Designing a nanobody against an mRNA interferase

A protein surface that mixes exposed hydrocarbon with lysine and arginine poses a chemical problem: a binder must cover the oily parts while leaving charged and polar groups with partners, whether protein or water. The target here, an mRNA interferase from Oscillospiraceae, offered such a surface to a nanobody of 118 residues. All structures and outcomes below are model predictions, plausible but untested by experiment.

The target sequence: MKHILRGQVYLAILTGTGCEQRGKRPVLIIQNNIGNHFSPTTLVAPITSSKKKRNLPVHVPVESNRHYKDSVILCEQIQVMDKSRLRKKLCTLGDDVMEQVDRAVEVSFDLNGGNTNE

The starting nanobody: QVQLVESGGGLVQPGGSLRLSCVASGFTLDFSEVNWFRQAPGKEREFVAGVNLWFGPTYYADSVKGRFTVSRDDAKNTVYLQMNSLKPEDTGVYYCKREDYDNGEVLWGQGTQVTVSS

The predicted pose of the binder on its target:
Amino acid sequence: MKHILRGQVYLAILTGTGCEQRGKRPVLIIQNNIGNHFSPTTLVAPITSSKKKRNLPVHVPVESNRHYKDSVILCEQIQVMDKSRLRKKLCTLGDDVMEQVDRAVEVSFDLNGGNTNE
Amino acid sequence: QVQLVESGGGLVQPGGSLRLSCVASGFTLDFSEVNWFRQAPGKEREFVAGVNLWFGPTYYADSVKGRFTVSRDDAKNTVYLQMNSLKPEDTGVYYCKREDYDNGEVLWGQGTQVTVSS
Repeated sequence: MKHILRGQVYLAILTGTGCEQRGKRPVLIIQNNIGNHFSPTTLVAPITSSKKKRNLPVHVPVESNRHYKDSVILCEQIQVMDKSRLRKKLCTLGDDVMEQVDRAVEVSFDLNGGNTNE
Repeated sequence: QVQLVESGGGLVQPGGSLRLSCVASGFTLDFSEVNWFRQAPGKEREFVAGVNLWFGPTYYADSVKGRFTVSRDDAKNTVYLQMNSLKPEDTGVYYCKREDYDNGEVLWGQGTQVTVSS
């Protein structure tokens, strides 16, 4: 069983029917770590290249550094994923990026919607 | 036209070295995975080594660990395979494969022959 943690990025194997595409995609683990420990599934947000940026509050930019290129986390495209579809761990994102992810997920699910006007 | 072109193969004595190049044209090597495969006559194509061009981890088949190194030169749009301490079992046609993380498109080069023989 994989020991996965929120904030880790994995290559995931997309195997599917219907609308799902096949192939390897980078995904960010966003499920809480109690769920990550006890469930055979997790929740992930896909990561895409910065050239697909839409400048939306549900998109979190990951700025390049010496180790990786600019990219975007798509927090409106959250999906469930069986842990068996996770391949290699690529990195762990820092707390500052994960705080932005927290805000983007709140927007995506309208968790503060009764109290905000986007 | 979009393509990958391998070069740098040849005939070398056991214990020798070669550096293979995988040059992309018509597109930029980014946000993708580039893997090297090899195929000996009568055998299936096997994974040798690869690199994630987004975040940079490299990975190697057990048979080549410590002898082969993958590297990249973004300015030349090129991924390299440095092969040291070559053995006769390393003989084969070496291919590079690129899989795009945004759309899943797969592109193969045409291959370059490596022959390790006295």

Residues are numbered sequentially along each chain, without an antibody numbering scheme. Every edit was made in the nanobody and compared with the parent sequence, meaning the best design up to that point. The starting nanobody had no reliable placement on the target.

The first design carried L29->F in CDR1, where the leucine had no assignable contacts. Under this edit, the predicted affinity hardly moved. The binder still had no settled position, so little could be learned about the site, and the leucine stayed.

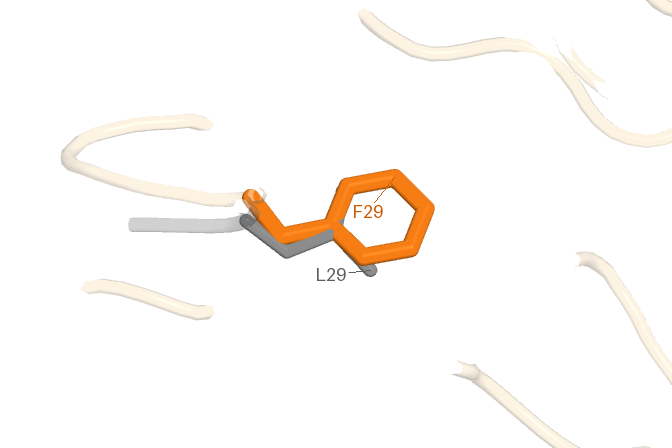
L29->F is shown with the old side chain gray and the new one orange; target residues, blue in these close-ups, are too distant to be drawn here. In every panel, a dashed line is a polar contact in that particular model; a bond that most other predictions lack is treated as absent in the text.

N52->D put a negative charge in CDR2, replacing an asparagine whose partners were likewise unknown. Taken on its own, the edit appeared to favor binding in the model, and it was carried forward. The binder now had a defined placement, with D52 against target L90. An acid may suit this generally basic surface, although contact with a leucine did not explain the gain.

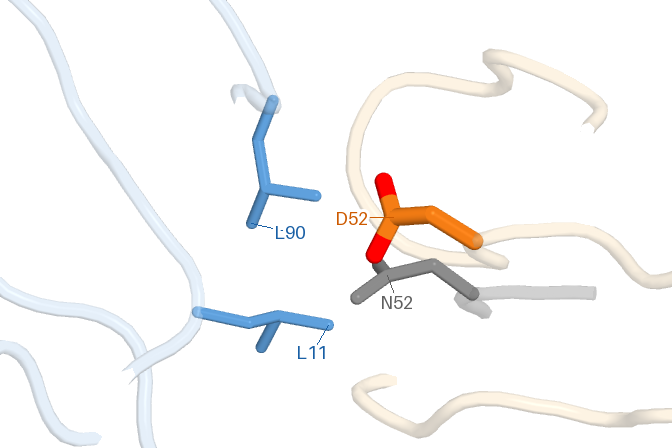
N52->D is shown with target L11 and L90.

F55->M changed a CDR2 ring that rested on target C91. This variant was predicted to bind more tightly and became the parent sequence. The methionine kept the C91 contact, and its backbone formed a hydrogen bond to target N65. A slim, flexible side chain probably fitted this spot better than a rigid ring.

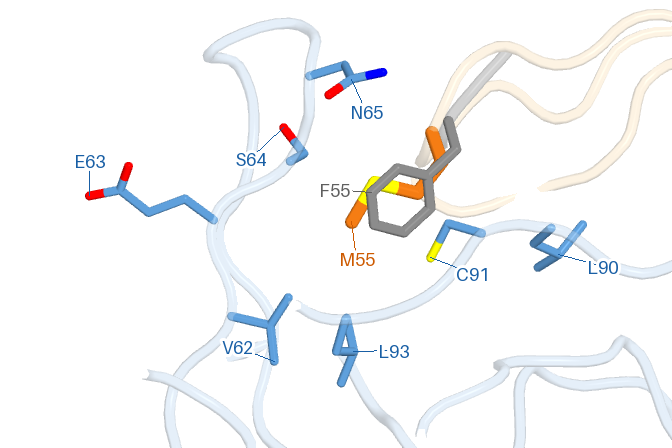
F55->M is shown with target S64, N65, L90 and C91.

D102->E lengthened a CDR3 acid that lay against target S49 and hydrogen-bonded to T48, S49 and the S49 backbone, while its own backbone bonded to target R25. The edit left the binder about equally potent by prediction, and aspartate was retained. Glutamate preserved all the hydrogen bonds, losing only the packing on S49. The site apparently had room for a carboxylate on either length of side chain.

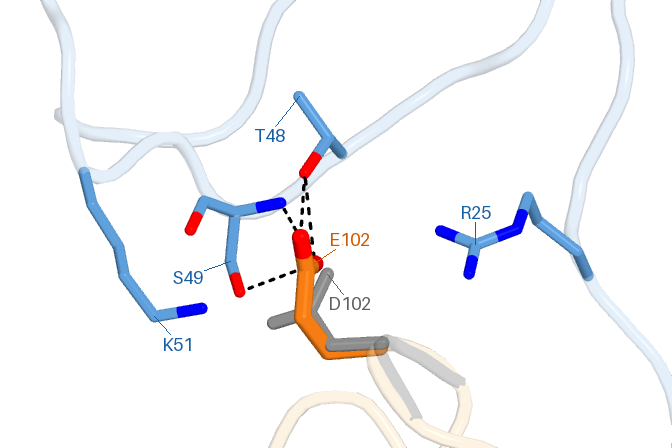
D102->E is shown with target R25, T48, S49 and K51.

L53->D replaced a CDR2 leucine that only grazed target R66. The edit seemed to hurt predicted binding badly and was dropped. The binder could no longer be placed with confidence. So small a contact hardly explained the loss; perhaps the leucine supported the loop, or a second acid next to D52 was unfavorable.

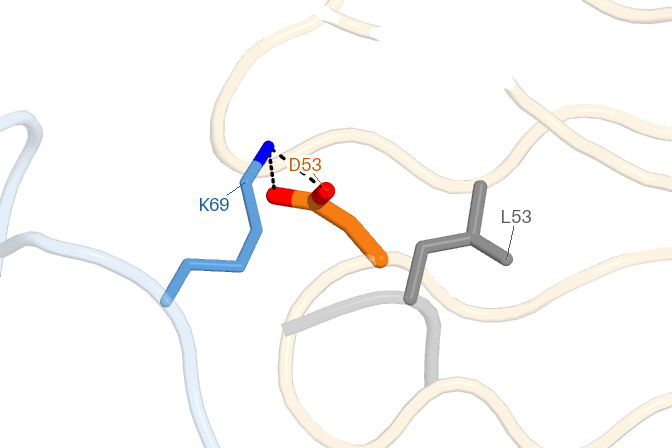
L53->D is shown with target K69.

Y101->W enlarged a CDR3 ring that lay on target L11 and P26, at a position whose backbone bonded to target R25. Under this edit, the computed affinity fell steeply, so tyrosine stayed. Tryptophan reached the same two residues, but the backbone bonds from binder positions 101 and 102 to R25 disappeared. Binder E33 also lost its salt bridge to target K88, and binder Y59 its bond to the target K89 backbone. The larger ring probably pushed neighboring parts of the interface out of register.

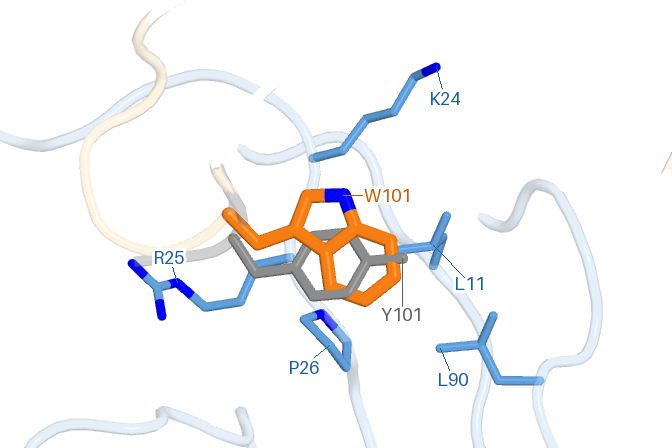
Y101->W is shown with target L11, K24, R25 and P26.

D30->W exchanged a CDR1 acid that touched target K69 and formed a salt bridge with it. On its own, the edit appeared to favor predicted binding, and it entered the parent sequence. The indole spread across target S49, R66, K69 and D70, and the backbone of binder L29 gained a hydrogen bond to R66. Lysine and arginine have hydrocarbon stems on which a ring can rest, and this broad contact plausibly outweighed an ion pair in competition with water.

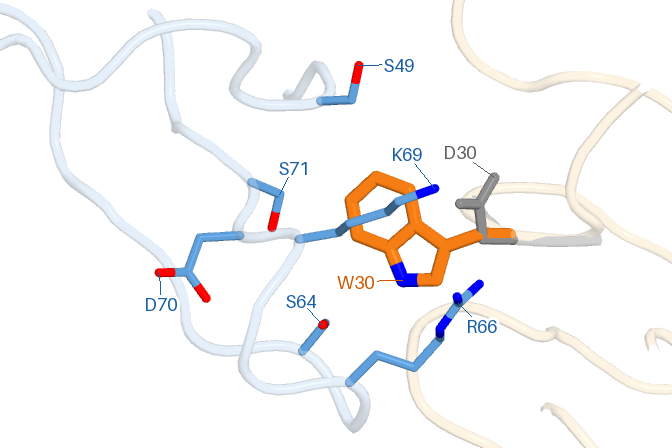
D30->W is shown with target S49, R66, K69 and D70.

M55->F restored the original ring where methionine now touched target S64 and C91. The variant was expected to bind far less tightly than the parent sequence and was discarded. Phenylalanine met the same residues, but binder W54 lost its packing on target V62 and S64, gaining a backbone bond to S64 instead. The bond from binder L29 to target R66 also went, though binder W30 and R72 picked up contacts. The ring seemed to fit only by disturbing its neighbors.

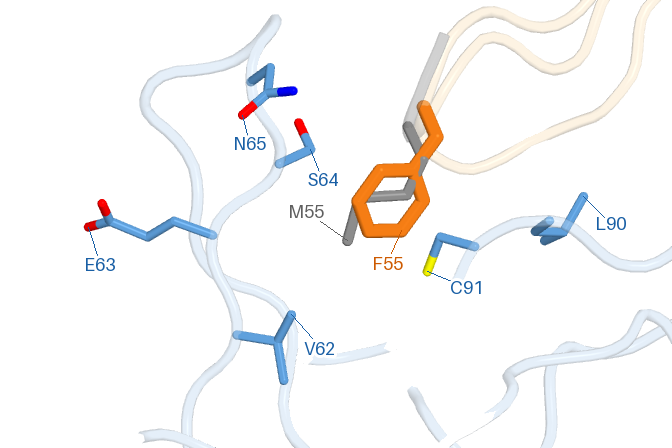
M55->F is shown with target V62, S64, N65 and C91.

D102->N removed the charge from the binder residue that bonded to target R25, T48 and S49. This made the binder much less potent in the model, and aspartate remained. Asparagine kept those hydrogen bonds, while elsewhere binder L29 lost its bond to target R66, binder W54 left target V62, and binder R72 met R66. Since glutamate had been tolerated, the negative charge was the likely requirement: it strengthens hydrogen bonds to hydroxyl groups and complements nearby basic residues.

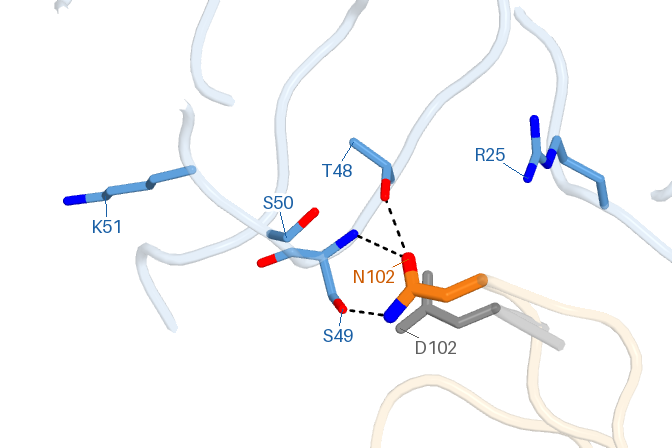
D102->N is shown with target R25, T48, S49 and K51.

F31->Y added a hydroxyl to a CDR1 ring nestled against target P26, I47, T48 and S49. The edit seemed to hurt modelled binding severely and was not kept. The binder shifted, tyrosine touched only T48 and S49, and binder L29 lost its bond to target R66. There was probably no room or polar partner for a hydroxyl beside the nonpolar P26 and I47.

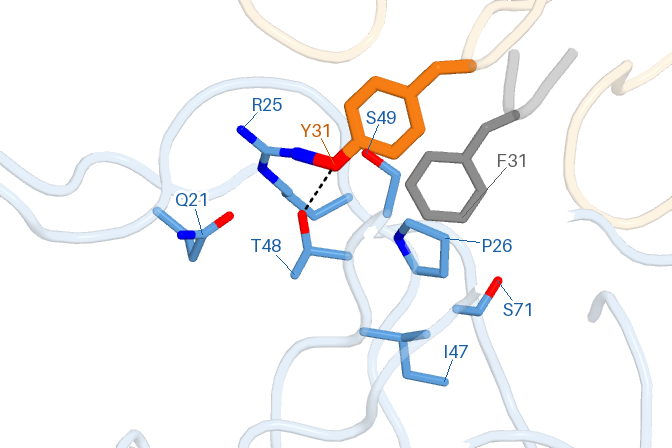
F31->Y is shown with target P26, I47, T48 and S49.

E33->M + E99->D altered two binder acids: E33 in CDR1 formed salt bridges with target K24 and K88, and E99 in CDR3 formed one with K24. Under the pair, the predicted affinity rose, and both edits were carried forward. M33 only brushed target L11, K88 and L90, and D99 had no lasting target contact. Binder K97 now sat near the like charge of K24, and binder W54 lost contact with target V62. These contacts did not explain the gain. Sparing the acids the cost of shedding water might have helped, but neither edit could be credited alone.

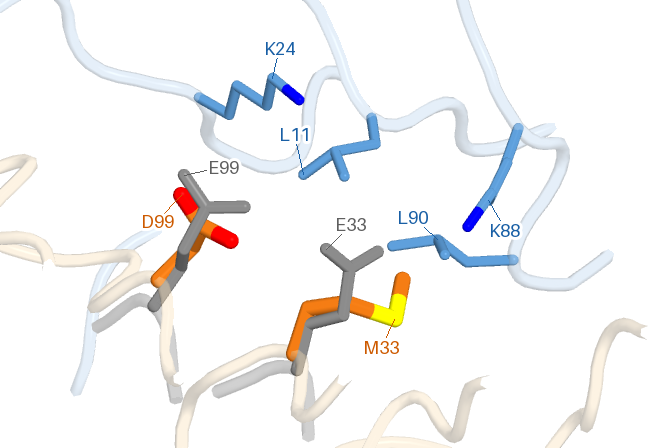
E33->M + E99->D is shown with target L11, K24, K88 and L90.

E105->D shortened a CDR3 acid that had no persistent partner on the target. Taken on its own, it appeared neutral for predicted binding, and the parent sequence was unchanged. Aspartate found no partner either, as would be expected of a position facing mostly solvent.

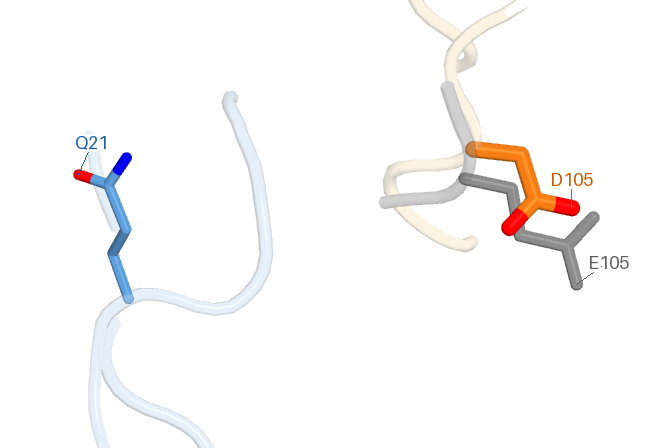
E105->D is shown with target Q21.

F31->Y was then tried in the updated parent sequence, where phenylalanine still lay against target P26, I47, T48 and S49. The variant was predicted to bind far less tightly and was rejected. This time no dependable placement emerged at all. A large loss in two backgrounds strengthened the inference that this spot could not accommodate the hydroxyl.

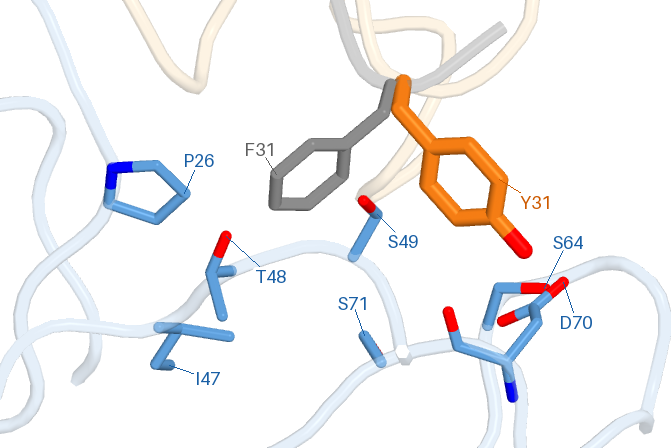
F31->Y, laid onto the earlier design's pose, is shown with target P26, I47, T48 and S49.

N103->K + E105->Y changed two CDR3 residues, neither in regular contact with the target. Together they left the binder about as potent as the parent sequence in the model, and they were not adopted. K103 skimmed target Q21 and R25, while Y105 rested on Q21. These peripheral contacts apparently added little, although opposing effects of the two edits could not be excluded.

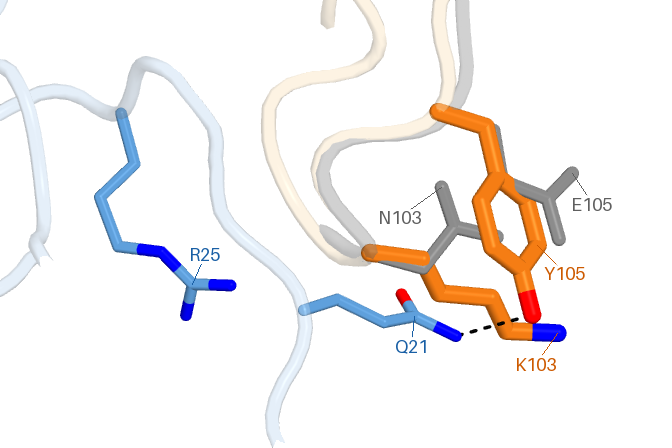
N103->K + E105->Y is shown with target Q21 and R25.

Y59->F removed the hydroxyl from a CDR2 tyrosine that leaned on target K88 and hydrogen-bonded to the target K89 backbone. The edit seemed not to matter for computed binding, so tyrosine stayed. Phenylalanine gave up that bond but packed against K88 and L90, and binder Y101 regained a backbone bond to target R25. The hydroxyl was apparently dispensable, or its loss was offset by these contacts.

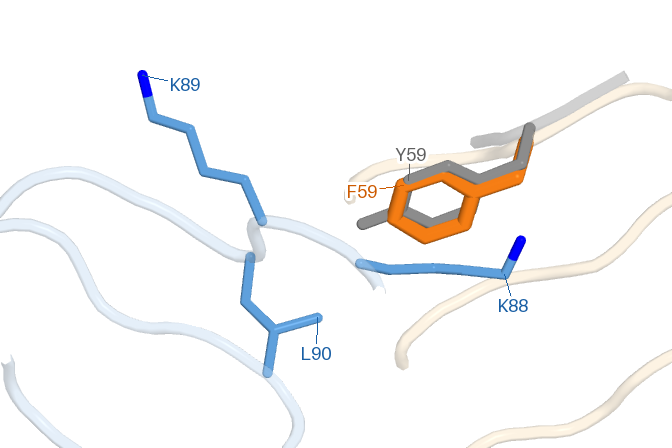
Y59->F is shown with target K88, K89 and L90.

M55->F was revisited, now alongside M33 and D99, with the methionine at 55 still touching target S64 and C91. Under this edit, the modelled affinity dropped sharply, and methionine was retained. The ring kept both contacts, but binder W54 traded its backbone-to-backbone bond with target N65 for a bond to S64. Neither a new contact between binder F31 and target S71 nor the separation of binder K97 from target K24 made up the loss. Again, the ring seemed to unsettle W54.

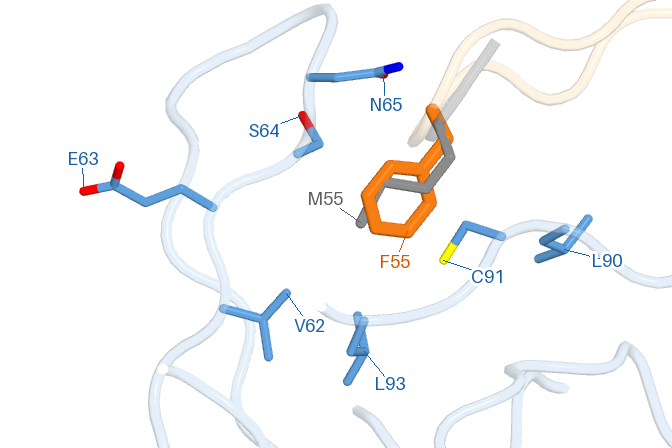
M55->F is shown with target V62, S64, N65 and C91.

G56->R placed a long, positive side chain in CDR2, where glycine made only glancing contact with target N65. Taken alone, it appeared to disfavor predicted binding strongly and was set aside. The model could no longer position the binder reliably. Glycine may have allowed a turn that other residues adopt poorly, or arginine may have been crowded or repelled near target R66.

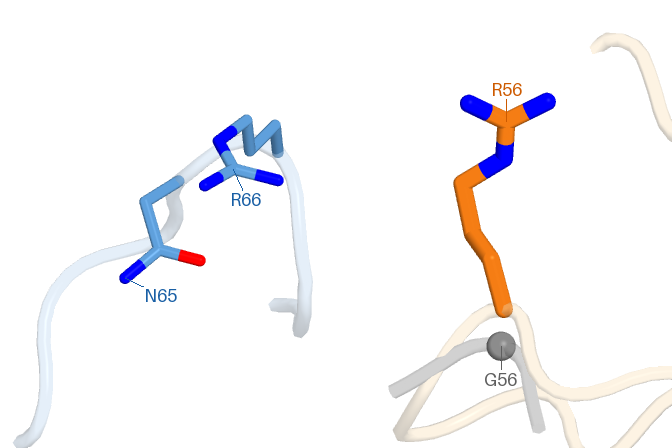
G56->R is shown with target N65 and R66.

M55->Y offered a ring with a polar tip in place of the methionine lying on target S64 and C91. The variant was expected to bind much less tightly than the parent sequence and was not kept. Tyrosine touched C91 and made a backbone bond to target N65, but lost the S64 contact. Methionine had once made that same bond, so its advantage over both rings more likely came from shape and flexibility.

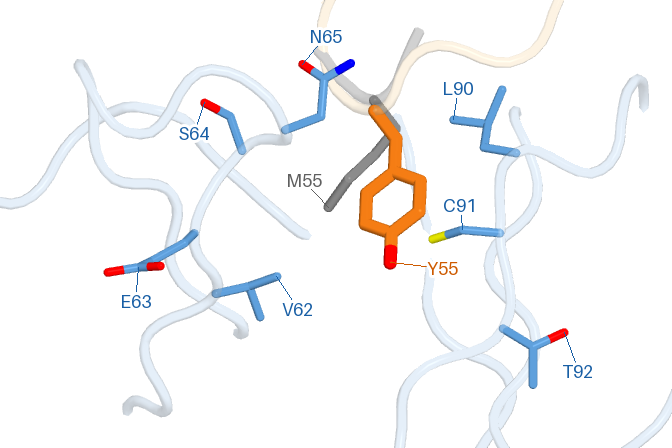
M55->Y is shown with target S64, N65, C91 and T92.

The best design overall therefore combined D30->W + E33->M + N52->D + F55->M + E99->D. It was predicted to bind far better than the starting nanobody, with a confidently modelled interface.

Its sequence: QVQLVESGGGLVQPGGSLRLSCVASGFTLWFSMVNWFRQAPGKEREFVAGVDLWMGPTYYADSVKGRFTVSRDDAKNTVYLQMNSLKPEDTGVYYCKRDDYDNGEVLWGQGTQVTVSS

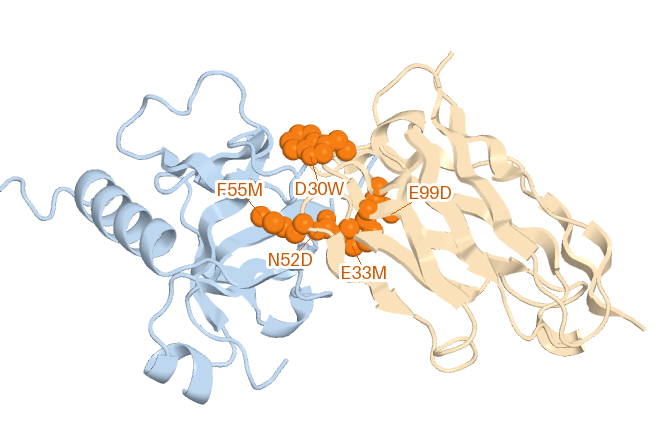
The whole final complex is shown with the target pale blue, the binder pale orange and the side chains that differ from the start as orange spheres.

Against this target, the predictions favored closely fitted hydrophobic side chains beside a polar anchor. In CDR1, they favored tryptophan at 30, covering target S49, R66 and D70, and phenylalanine at 31, against P26 and I47. In CDR2, W54 was never edited but made the broadest contact, touching target V9, P26, I47, S64, S71 and L90 and hydrogen-bonding to S71 and the N65 backbone. Around it, the preferred residues were aspartate at 52, leucine at 53, flexible methionine at 55 and glycine at 56, with either tyrosine or phenylalanine at 59. In CDR3, they favored tyrosine at 101, over target L11 and P26, and either acid at 102, facing T48 and S49. Binder D74, in the framework, added a salt bridge to target R66.

The predictions disfavored a hydroxyl on the ring at binder position 31, aspartate at 53, phenylalanine or tyrosine at 55, arginine at 56, tryptophan at 101 and a neutral amide at 102, while positions 103 and 105 appeared permissive. Salt bridges from positions 30, 33 and 99 proved expendable in the model, so the predictions favored good packing and one well-placed carboxylate at 102 over pairing an acid with every target lysine.